Engineer: An aspartate on a helix of our target, a bacterial GYD domain-containing protein, faces both a lysine and an arginine of an 89-residue minibinder.

The target sequence is: MKWSVSVVAEGDRETTLDEIVALADAVATMSGIASGYGSMSYGAQMVIEAISADAAVEIAVPAFIQAAATANLPSWPVTRAEVIGEEQDMLDEE

The starting binder is: NNNSSSSLYLSEKDVEVLRAYAYRYKLFARRNVPFLVPAVEELERALERGASKEEVLRIFERVLEAFAPYIPSDYIAIGEYFVERARAR

Backbone model:
């Protein structure tokens, strides 16, 4: 089962376009996109294969931290991690 | 081949990044602005057929322009920076 997971880290300065595009490079293998330019944060949305939403978050957070390290982003604490896709897309049929 | 013509075609990494963007933009468009789905599908087709760097980037720029009123501006800035970087390579 595939999940779209959003993870955000927050720190003490504004991120640069070069940093966010480097994060996008690092998460693309998970069909991911990056965000946070112009804010005190960087984030990504990633597709994670997992048995449950909770398991997807448990996988996504370490993957995000590794992607941020690969992108040479500062090591900031993760402040948000949540499932936002695949099941949300099906639930949008409401 | 292709080191001398890599500037004529996107790198494998750049194609991978644009496929991820296309996936996310299409999901957003299907839910929120379905009239923009064809613009994303044009990008997907260009990537699938291995179109030239300039053709793909012009299509992606049109996608960014079309989506700009509907999505947060940082995504547009990130996309435009990607285009600038890809052209400089």
């Amino acid at each position: 089962m595939k999940w779209s997971v959003s993870v955000v880290a927050e720190g003490d300065r504004e991120t640069t376009l070069d940093e966010i595009v480097a994060l996008a490079d690092a998460v693309a293998t998970m069909s991911g996109i990056a965000s946070g330019y112009g804010s005190m944060s960087y984030g990504a949305q990633m597709v994670i294969e997992a048995i449950s939403a909770d398991a997807a978050v448990e996988i996504a957070v370490p993957a995000f931290i590794q992607a941020a390290a690969t992108a040479n982003l500062p090591s900031w604490p993760v402040t948000r991690a949540e499932v936002i896709g695949e099941e949300q897309d099906m639930l949008d049929e409401e | 081949n292709n080191n001398s013509s890599s500037s004529l075609y996107l790198s494998e990494k750049d194609v991978e990044v644009l496929r991820a963007y296309a996936y996310r933009y299409k999901l957003f468009a299907r839910r929120n602005v379905p009239f923009l789905v064809p613009a994303v599908e044009e990008l997907e087709r260009a990537l699938e057929r291995g179109a030239s760097k300039e053709e793909v980037l012009r299509i992606f720029e049109r996608v960014l322009e079309a989506f700009a009123p509907y999505i947060p501006s940082d995504y547009i800035a990130i996309g435009e920076y990607f285009v600038e970087r890809a052209r400089a390579r």

How do they meet?

Analyst: That aspartate is D25. The binder's first helix runs past it, over target A28 and S31, to the strand carrying I33. Its fourth helix covers target L17, I20, V21 and the loop residue Y37. All structures and effects here come from computation, with no experimental measurement behind them.

Engineer: The first step makes the binder substitutions A20->K and Y81->N. What happens?

Analyst: The modelled interface deteriorates sharply, and no reliable binding arrangement emerges. Binder A20 sits against target A28 and S31, while Y81 covers target L17 and V21 and hydrogen-bonds to D18. Lysine may crowd the first site, and asparagine may be too short for the second. The starting design remains the current lead.

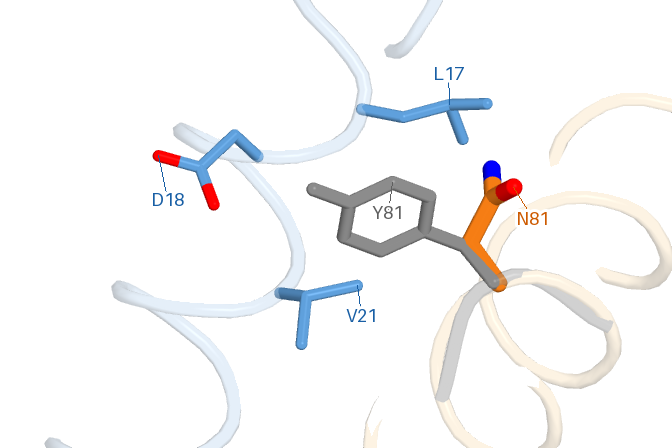
Y81->N is overlaid on the earlier design's pose, with the old side chain gray, the new one orange, and target L17, D18 and V21 blue. These views use one predicted model apiece and draw its polar contacts as dashes; the discussion ignores those that don't recur across predictions.

Engineer: What about R31->K with Y81->M?

Analyst: The calculation strongly disfavors them. Methionine still touches target L17 and V21 but loses the hydrogen bond to D18. Binder R31's salt bridge to target D92 gives way to a lysine grazing D89. Either lost polar interaction could matter.

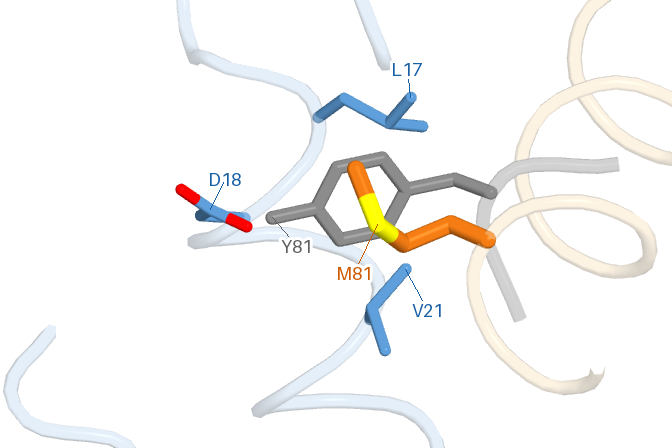
Y81->M is shown with target L17, D18 and V21.

Engineer: And A20->Y with A77->W?

Analyst: They are predicted to be very harmful, leaving the binder's placement uncertain. In the current lead, A20 lies against target A28 and S31, and A77 against target Y37. Large rings may not fit where these alanines let the helices approach closely.

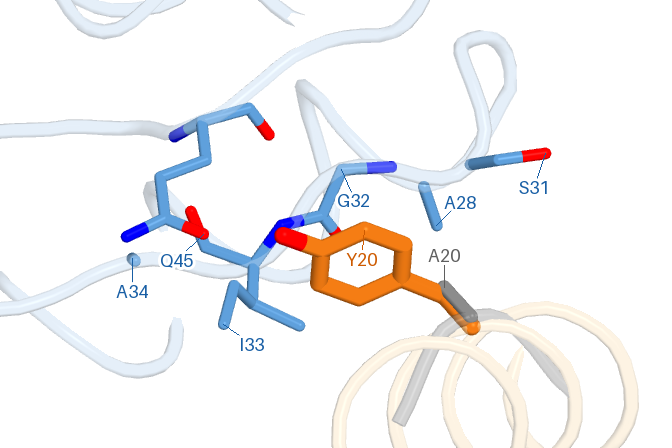
A20->Y is overlaid on the earlier pose near target A28, S31, G32 and I33.

Engineer: How do V17->G and R85->A fare?

Analyst: The interface deteriorates greatly, with no dependable model of the complex. The substitutions remove a valine resting on target D25 and A28 and an arginine salt-bridged to D25. Both helices presumably lose support around that aspartate, and glycine may also loosen the first helix.

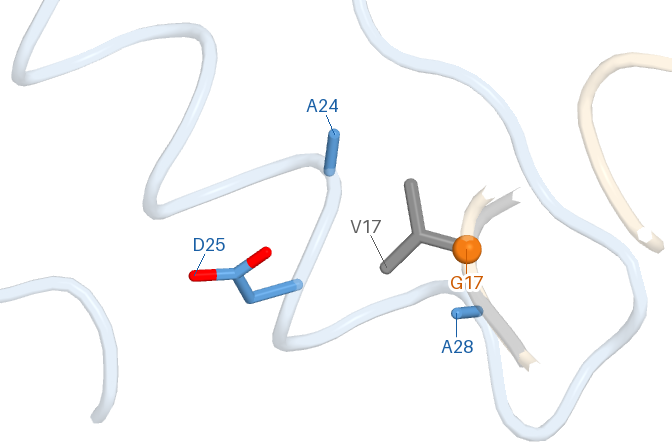
V17->G is overlaid on the earlier pose beside target A24, D25 and A28.

Engineer: Next come E16->R, R24->Q, I78->A and V83->L.

Analyst: This set is heavily disfavored, and its docking is unresolved. Beforehand, binder E16 touches target A28 and T29, R24 hydrogen-bonds to target S4 and the S31 backbone, and I78 meets target I20 and Y37. Binder V83 has no lasting contact. Alanine could leave a hydrophobic gap, but no single cause is isolated.

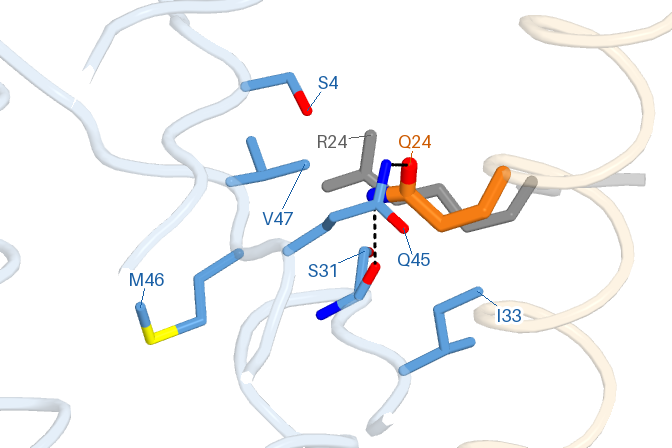
R24->Q is shown with target S4, S31, I33 and Q45.

Engineer: What do L27->V and I78->V do?

Analyst: The modelled interface improves, and both substitutions enter the current lead. Binder position 27 goes from skimming target D89 to resting against M90, a suitable nonpolar partner. Binder V78 keeps target I20 but gives up Y37. Elsewhere, binder R24 gains a salt bridge to target E87, and R85 reaches target V21. The benefit may lie in this resettling, though neither valine can be credited alone.

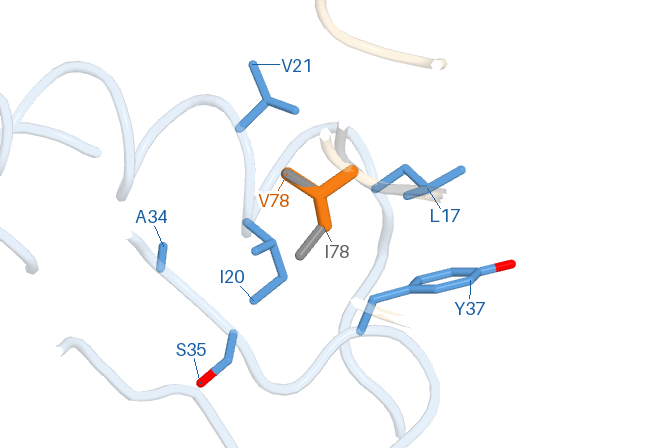
I78->V is shown among target L17, I20, V21 and Y37.

Engineer: Then Y23->T with Y75->R?

Analyst: That pair is predicted to be harmful. Binder Y23 spans target S31, V47 and M90, whereas threonine only brushes S31 and L91. Arginine at binder position 75 keeps target S35 but loses the tyrosine's packing against I33 and hydrogen bond to Q45. Broad rings seem better suited to covering these strands.

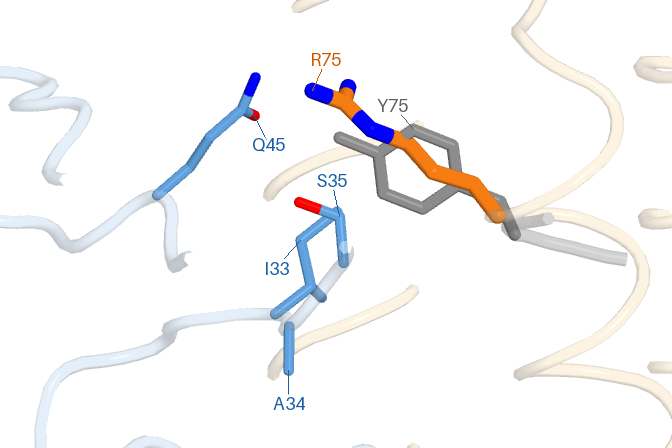
Y75->R is shown with target I33, S35 and Q45.

Engineer: What comes of E16->D, V17->A, R31->M and A77->R?

Analyst: The calculation disfavors them by a wide margin and cannot place the binder with confidence. The first two shorten side chains lying over target D25, A28 and T29. Methionine cannot keep binder R31's salt bridge, now with target E93, and arginine adds bulk and charge beside target Y37. Any of these could contribute.

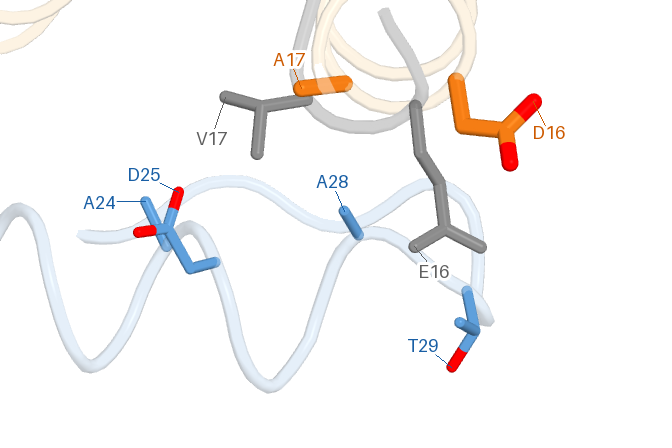
V17->A and E16->D are shown beside target D25, A28 and T29.

Engineer: How about E16->F and Y23->R?

Analyst: The modelled interface deteriorates badly. Phenylalanine retains target T29 but loses A28. Arginine hydrogen-bonds to the target's S31 backbone but abandons the tyrosine's contacts with V47 and M90. Binder K13 and R24 also lose their hydrogen bonds to target D25 and S4, respectively, suggesting that the whole first helix sits less well.

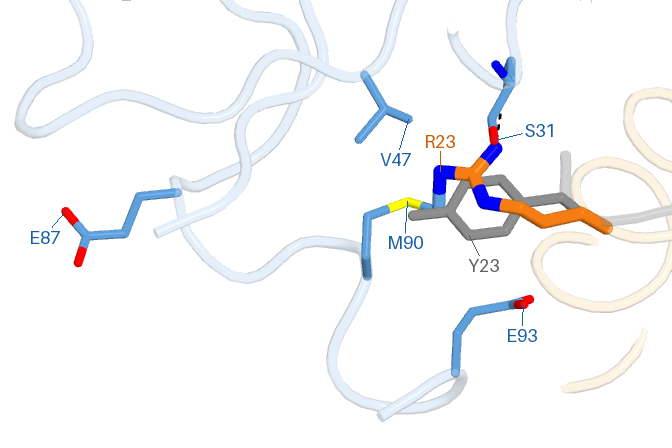
Y23->R is shown with target S31, V47 and M90.

Engineer: And R30->E with Y81->R?

Analyst: They are disfavored. Binder position 30 loses contact with target E94, plausibly because the acidic tail repels glutamate. Binder R81 keeps target L17 and V21 and forms a salt bridge to D18. However, the bridges from binder R85 to target D25 and from binder R24 to target E87 disappear, which may outweigh that gain.

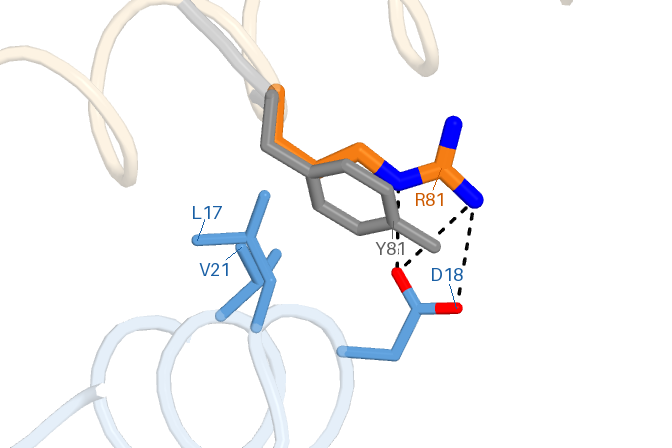
Y81->R is shown with target L17, D18 and V21.

Engineer: The next step pairs R24->Q with V27->K.

Analyst: The calculation favors this pair, so it joins the current lead. Binder Q24 keeps the contact with target I33 and the hydrogen bond to Q45, and bonds to the S31 backbone. Binder K27 leaves target M90 and takes over the old arginine's hydrogen bond to S4 and salt bridge to E87. The substitutions appear complementary: glutamine serves the nearby polar groups while lysine supplies the charge. The earlier set containing R24->Q lacks that lysine, although it differs in other ways too.

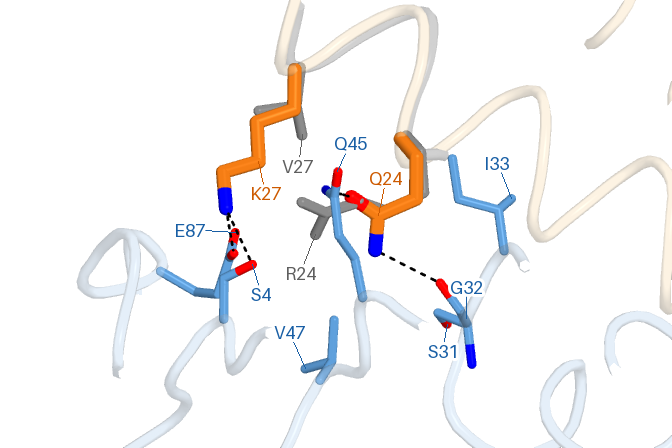
R24->Q and V27->K are shown with target S4, S31, I33, Q45 and E87.

Engineer: What about Q24->R, K27->R, V78->I and Y81->R?

Analyst: Together they are predicted to be very harmful. Binder R24 reclaims target S4, while R27 only skims S4 and E87, losing the lysine's salt bridge. Binder I78 adds target L17. Binder R81 and R85 both pair with target D18, and R85 leaves D25. Disrupted charge pairing on either helix could explain the result.

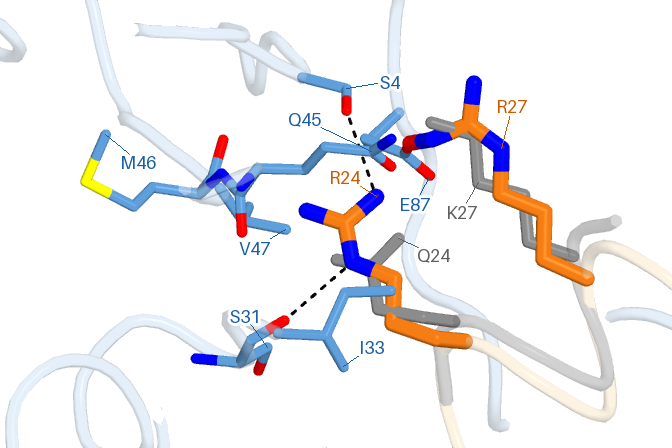
Q24->R and K27->R are shown with target S4, S31, Q45 and E87.

Engineer: And K13->G together with Y81->R?

Analyst: The modelled interface deteriorates. Glycine loses binder K13's packing against target D25 and its hydrogen bond to that residue's backbone. Binder R81 again pairs with target D18, and R85 again switches from D25 to D18. Stripping D25 of these positive partners is a plausible cost.

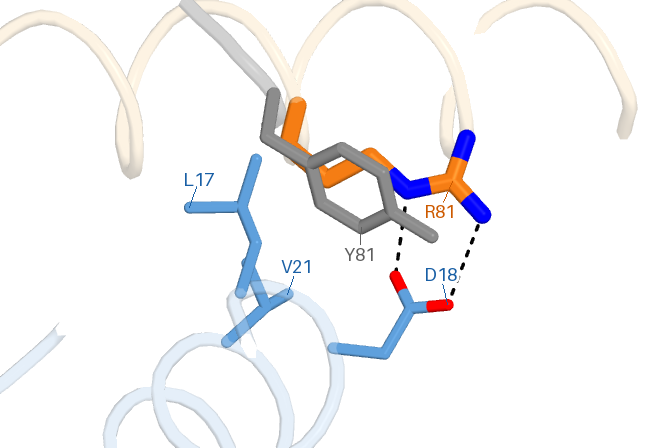
Y81->R is shown beside target L17, D18 and V21.

Engineer: How do Y9->F, Y25->F, A77->P and V78->I turn out?

Analyst: They are predicted to be helpful, and all pass into the current lead. Binder position 9, in a loop, still has no stable target contact, and position 25 still just grazes target I33. Proline keeps alanine's contact with target Y37, isoleucine adds Y37 alongside I20, and binder D74 gains a hydrogen bond to the Y37 backbone. A snugger fit at that loop may be the reason, perhaps helped by proline's rigidity. Since valine and isoleucine each appear at position 78 in a favored step, neither is established as better on its own.

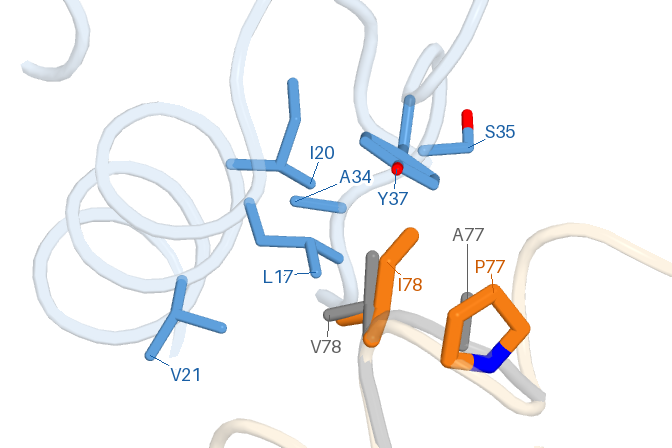
V78->I and A77->P are shown with target L17, I20, V21 and Y37.

Engineer: What happens with Q24->S and R85->Y?

Analyst: The calculation strongly disfavors them and settles on no trustworthy complex. Serine is probably too short to link target S31 and Q45 as glutamine does. Tyrosine might cover target V21, but it cannot replace the arginine's salt bridge to D25.

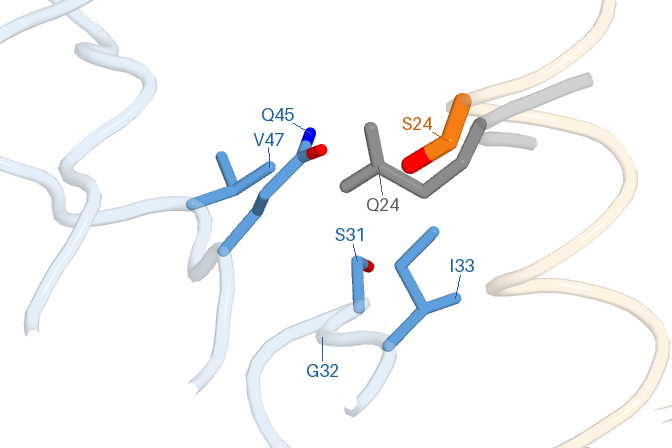
Q24->S is shown with target S31, I33 and Q45.

Engineer: Then E16->L, A20->Y, Y75->D and Y81->W?

Analyst: The modelled interface deteriorates severely, and the new contacts cannot be read reliably. Leucine and tyrosine alter the face against target A28, where the ring may be too bulky. Aspartate puts a charge by hydrophobic target I33, and tryptophan lacks the hydroxyl for target D18. Their separate effects are unknown.

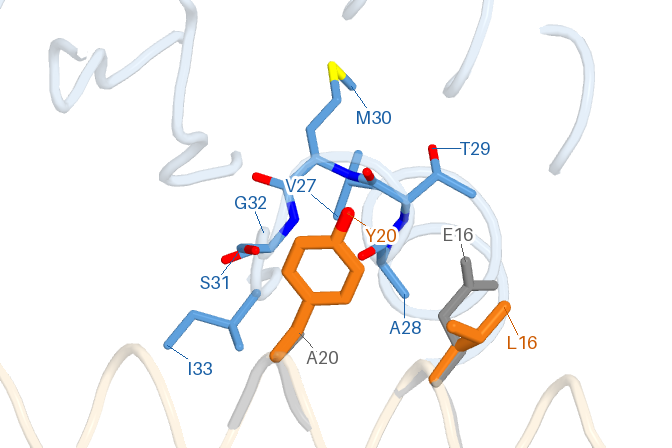
A20->Y and E16->L are overlaid on the earlier pose near target A28, T29 and S31.

Engineer: What of P77->I and I78->R?

Analyst: Considerable harm is predicted, with no convincing placement of the binder. Both original residues lean on target Y37, and binder I78 also meets target I20. Arginine would probably bury a charge in this nonpolar patch, though losing proline may count too.

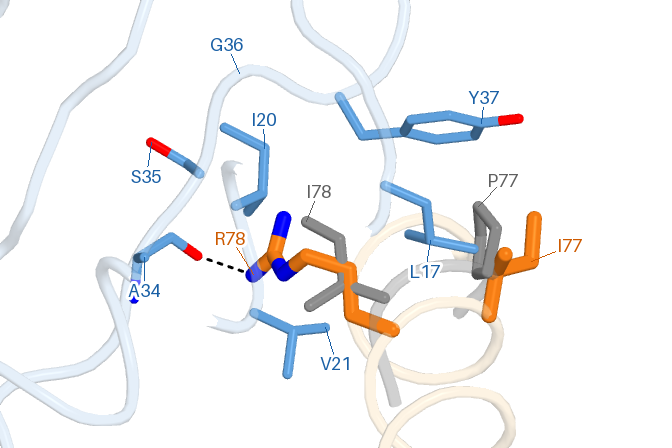
I78->R and P77->I are shown among target L17, I20, V21 and Y37.

Engineer: And R30->Y with Y75->W?

Analyst: They are predicted to be harmless, with no clear gain, so the current lead stays. Binder position 30 trades target E93 for L91. Tryptophan keeps target I33 and touches Q45 instead of S35, which suggests that another aromatic ring can serve here.

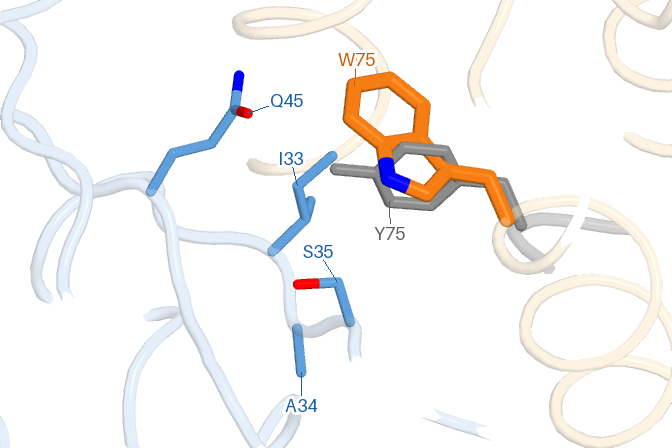
Y75->W is shown with target I33, S35 and Q45.

Engineer: How do A20->V and Y81->R fare?

Analyst: They are strongly disfavored. Valine adds target G32 to alanine's contacts, but binder E16 loses target T29 and binder V17 loses target A28, as though the branched side chain props the helix away. Binder R81 again replaces the hydrogen bond to target D18 with a salt bridge. Every variant carrying that arginine is disfavored, so valine cannot take all the blame.

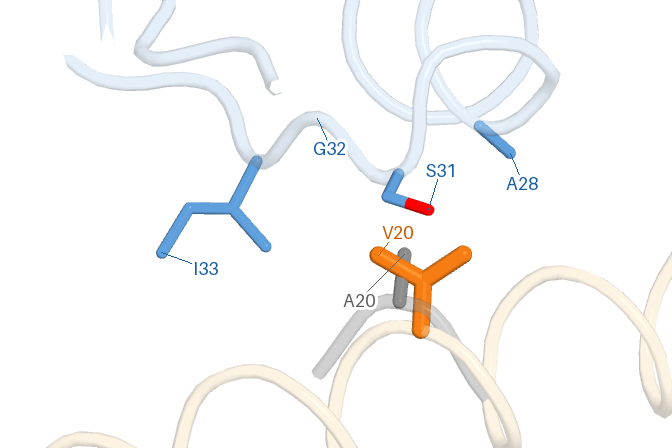
A20->V is shown with target A28, S31, G32 and I33.

Engineer: Which design comes out best overall?

Analyst: The one carrying Y9->F, R24->Q, Y25->F, L27->K and A77->P relative to the start, with I78 restored. The calculation favors it greatly over the starting binder and models its interface with confidence.

Its sequence is: NNNSSSSLFLSEKDVEVLRAYAYQFKKFARRNVPFLVPAVEELERALERGASKEEVLRIFERVLEAFAPYIPSDYIPIGEYFVERARAR

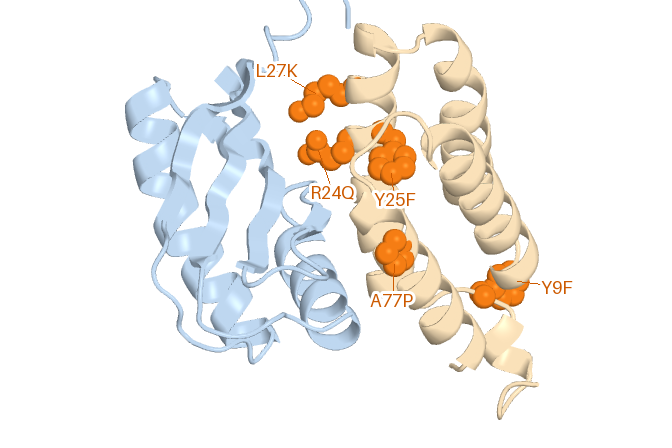
The whole final complex is shown with the target pale blue, the binder pale orange, and side chains that differ from the start as orange spheres.

Engineer: So what does this target want from a binder?

Analyst: The substitutions come in groups, so each preference is an inference. On the binder's first helix, the predictions favor K13 at target D25, then E16, V17 and a small A20 fitting closely around target A28. Further along, they favor an aromatic Y23 over target S31 and V47, Q24 hydrogen-bonding to target S31 and Q45, and K27 reaching target S4 and E87.

On the fourth helix, they favor D74 bonding to the backbone of target G36 and Y37, an aromatic residue at 75 over target I33, and compact nonpolar residues at 77 and 78 against target Y37 and I20. Binder Y81 offers both a ring for target L17 and V21 and a hydroxyl for D18, while binder R85 supplies the charge for target D25.

The predictions argue against bulk at binder position 20, charge at 75 or 78, replacing the tyrosines at 23 and 81, and gaining salt bridges to target D18 at the expense of D25.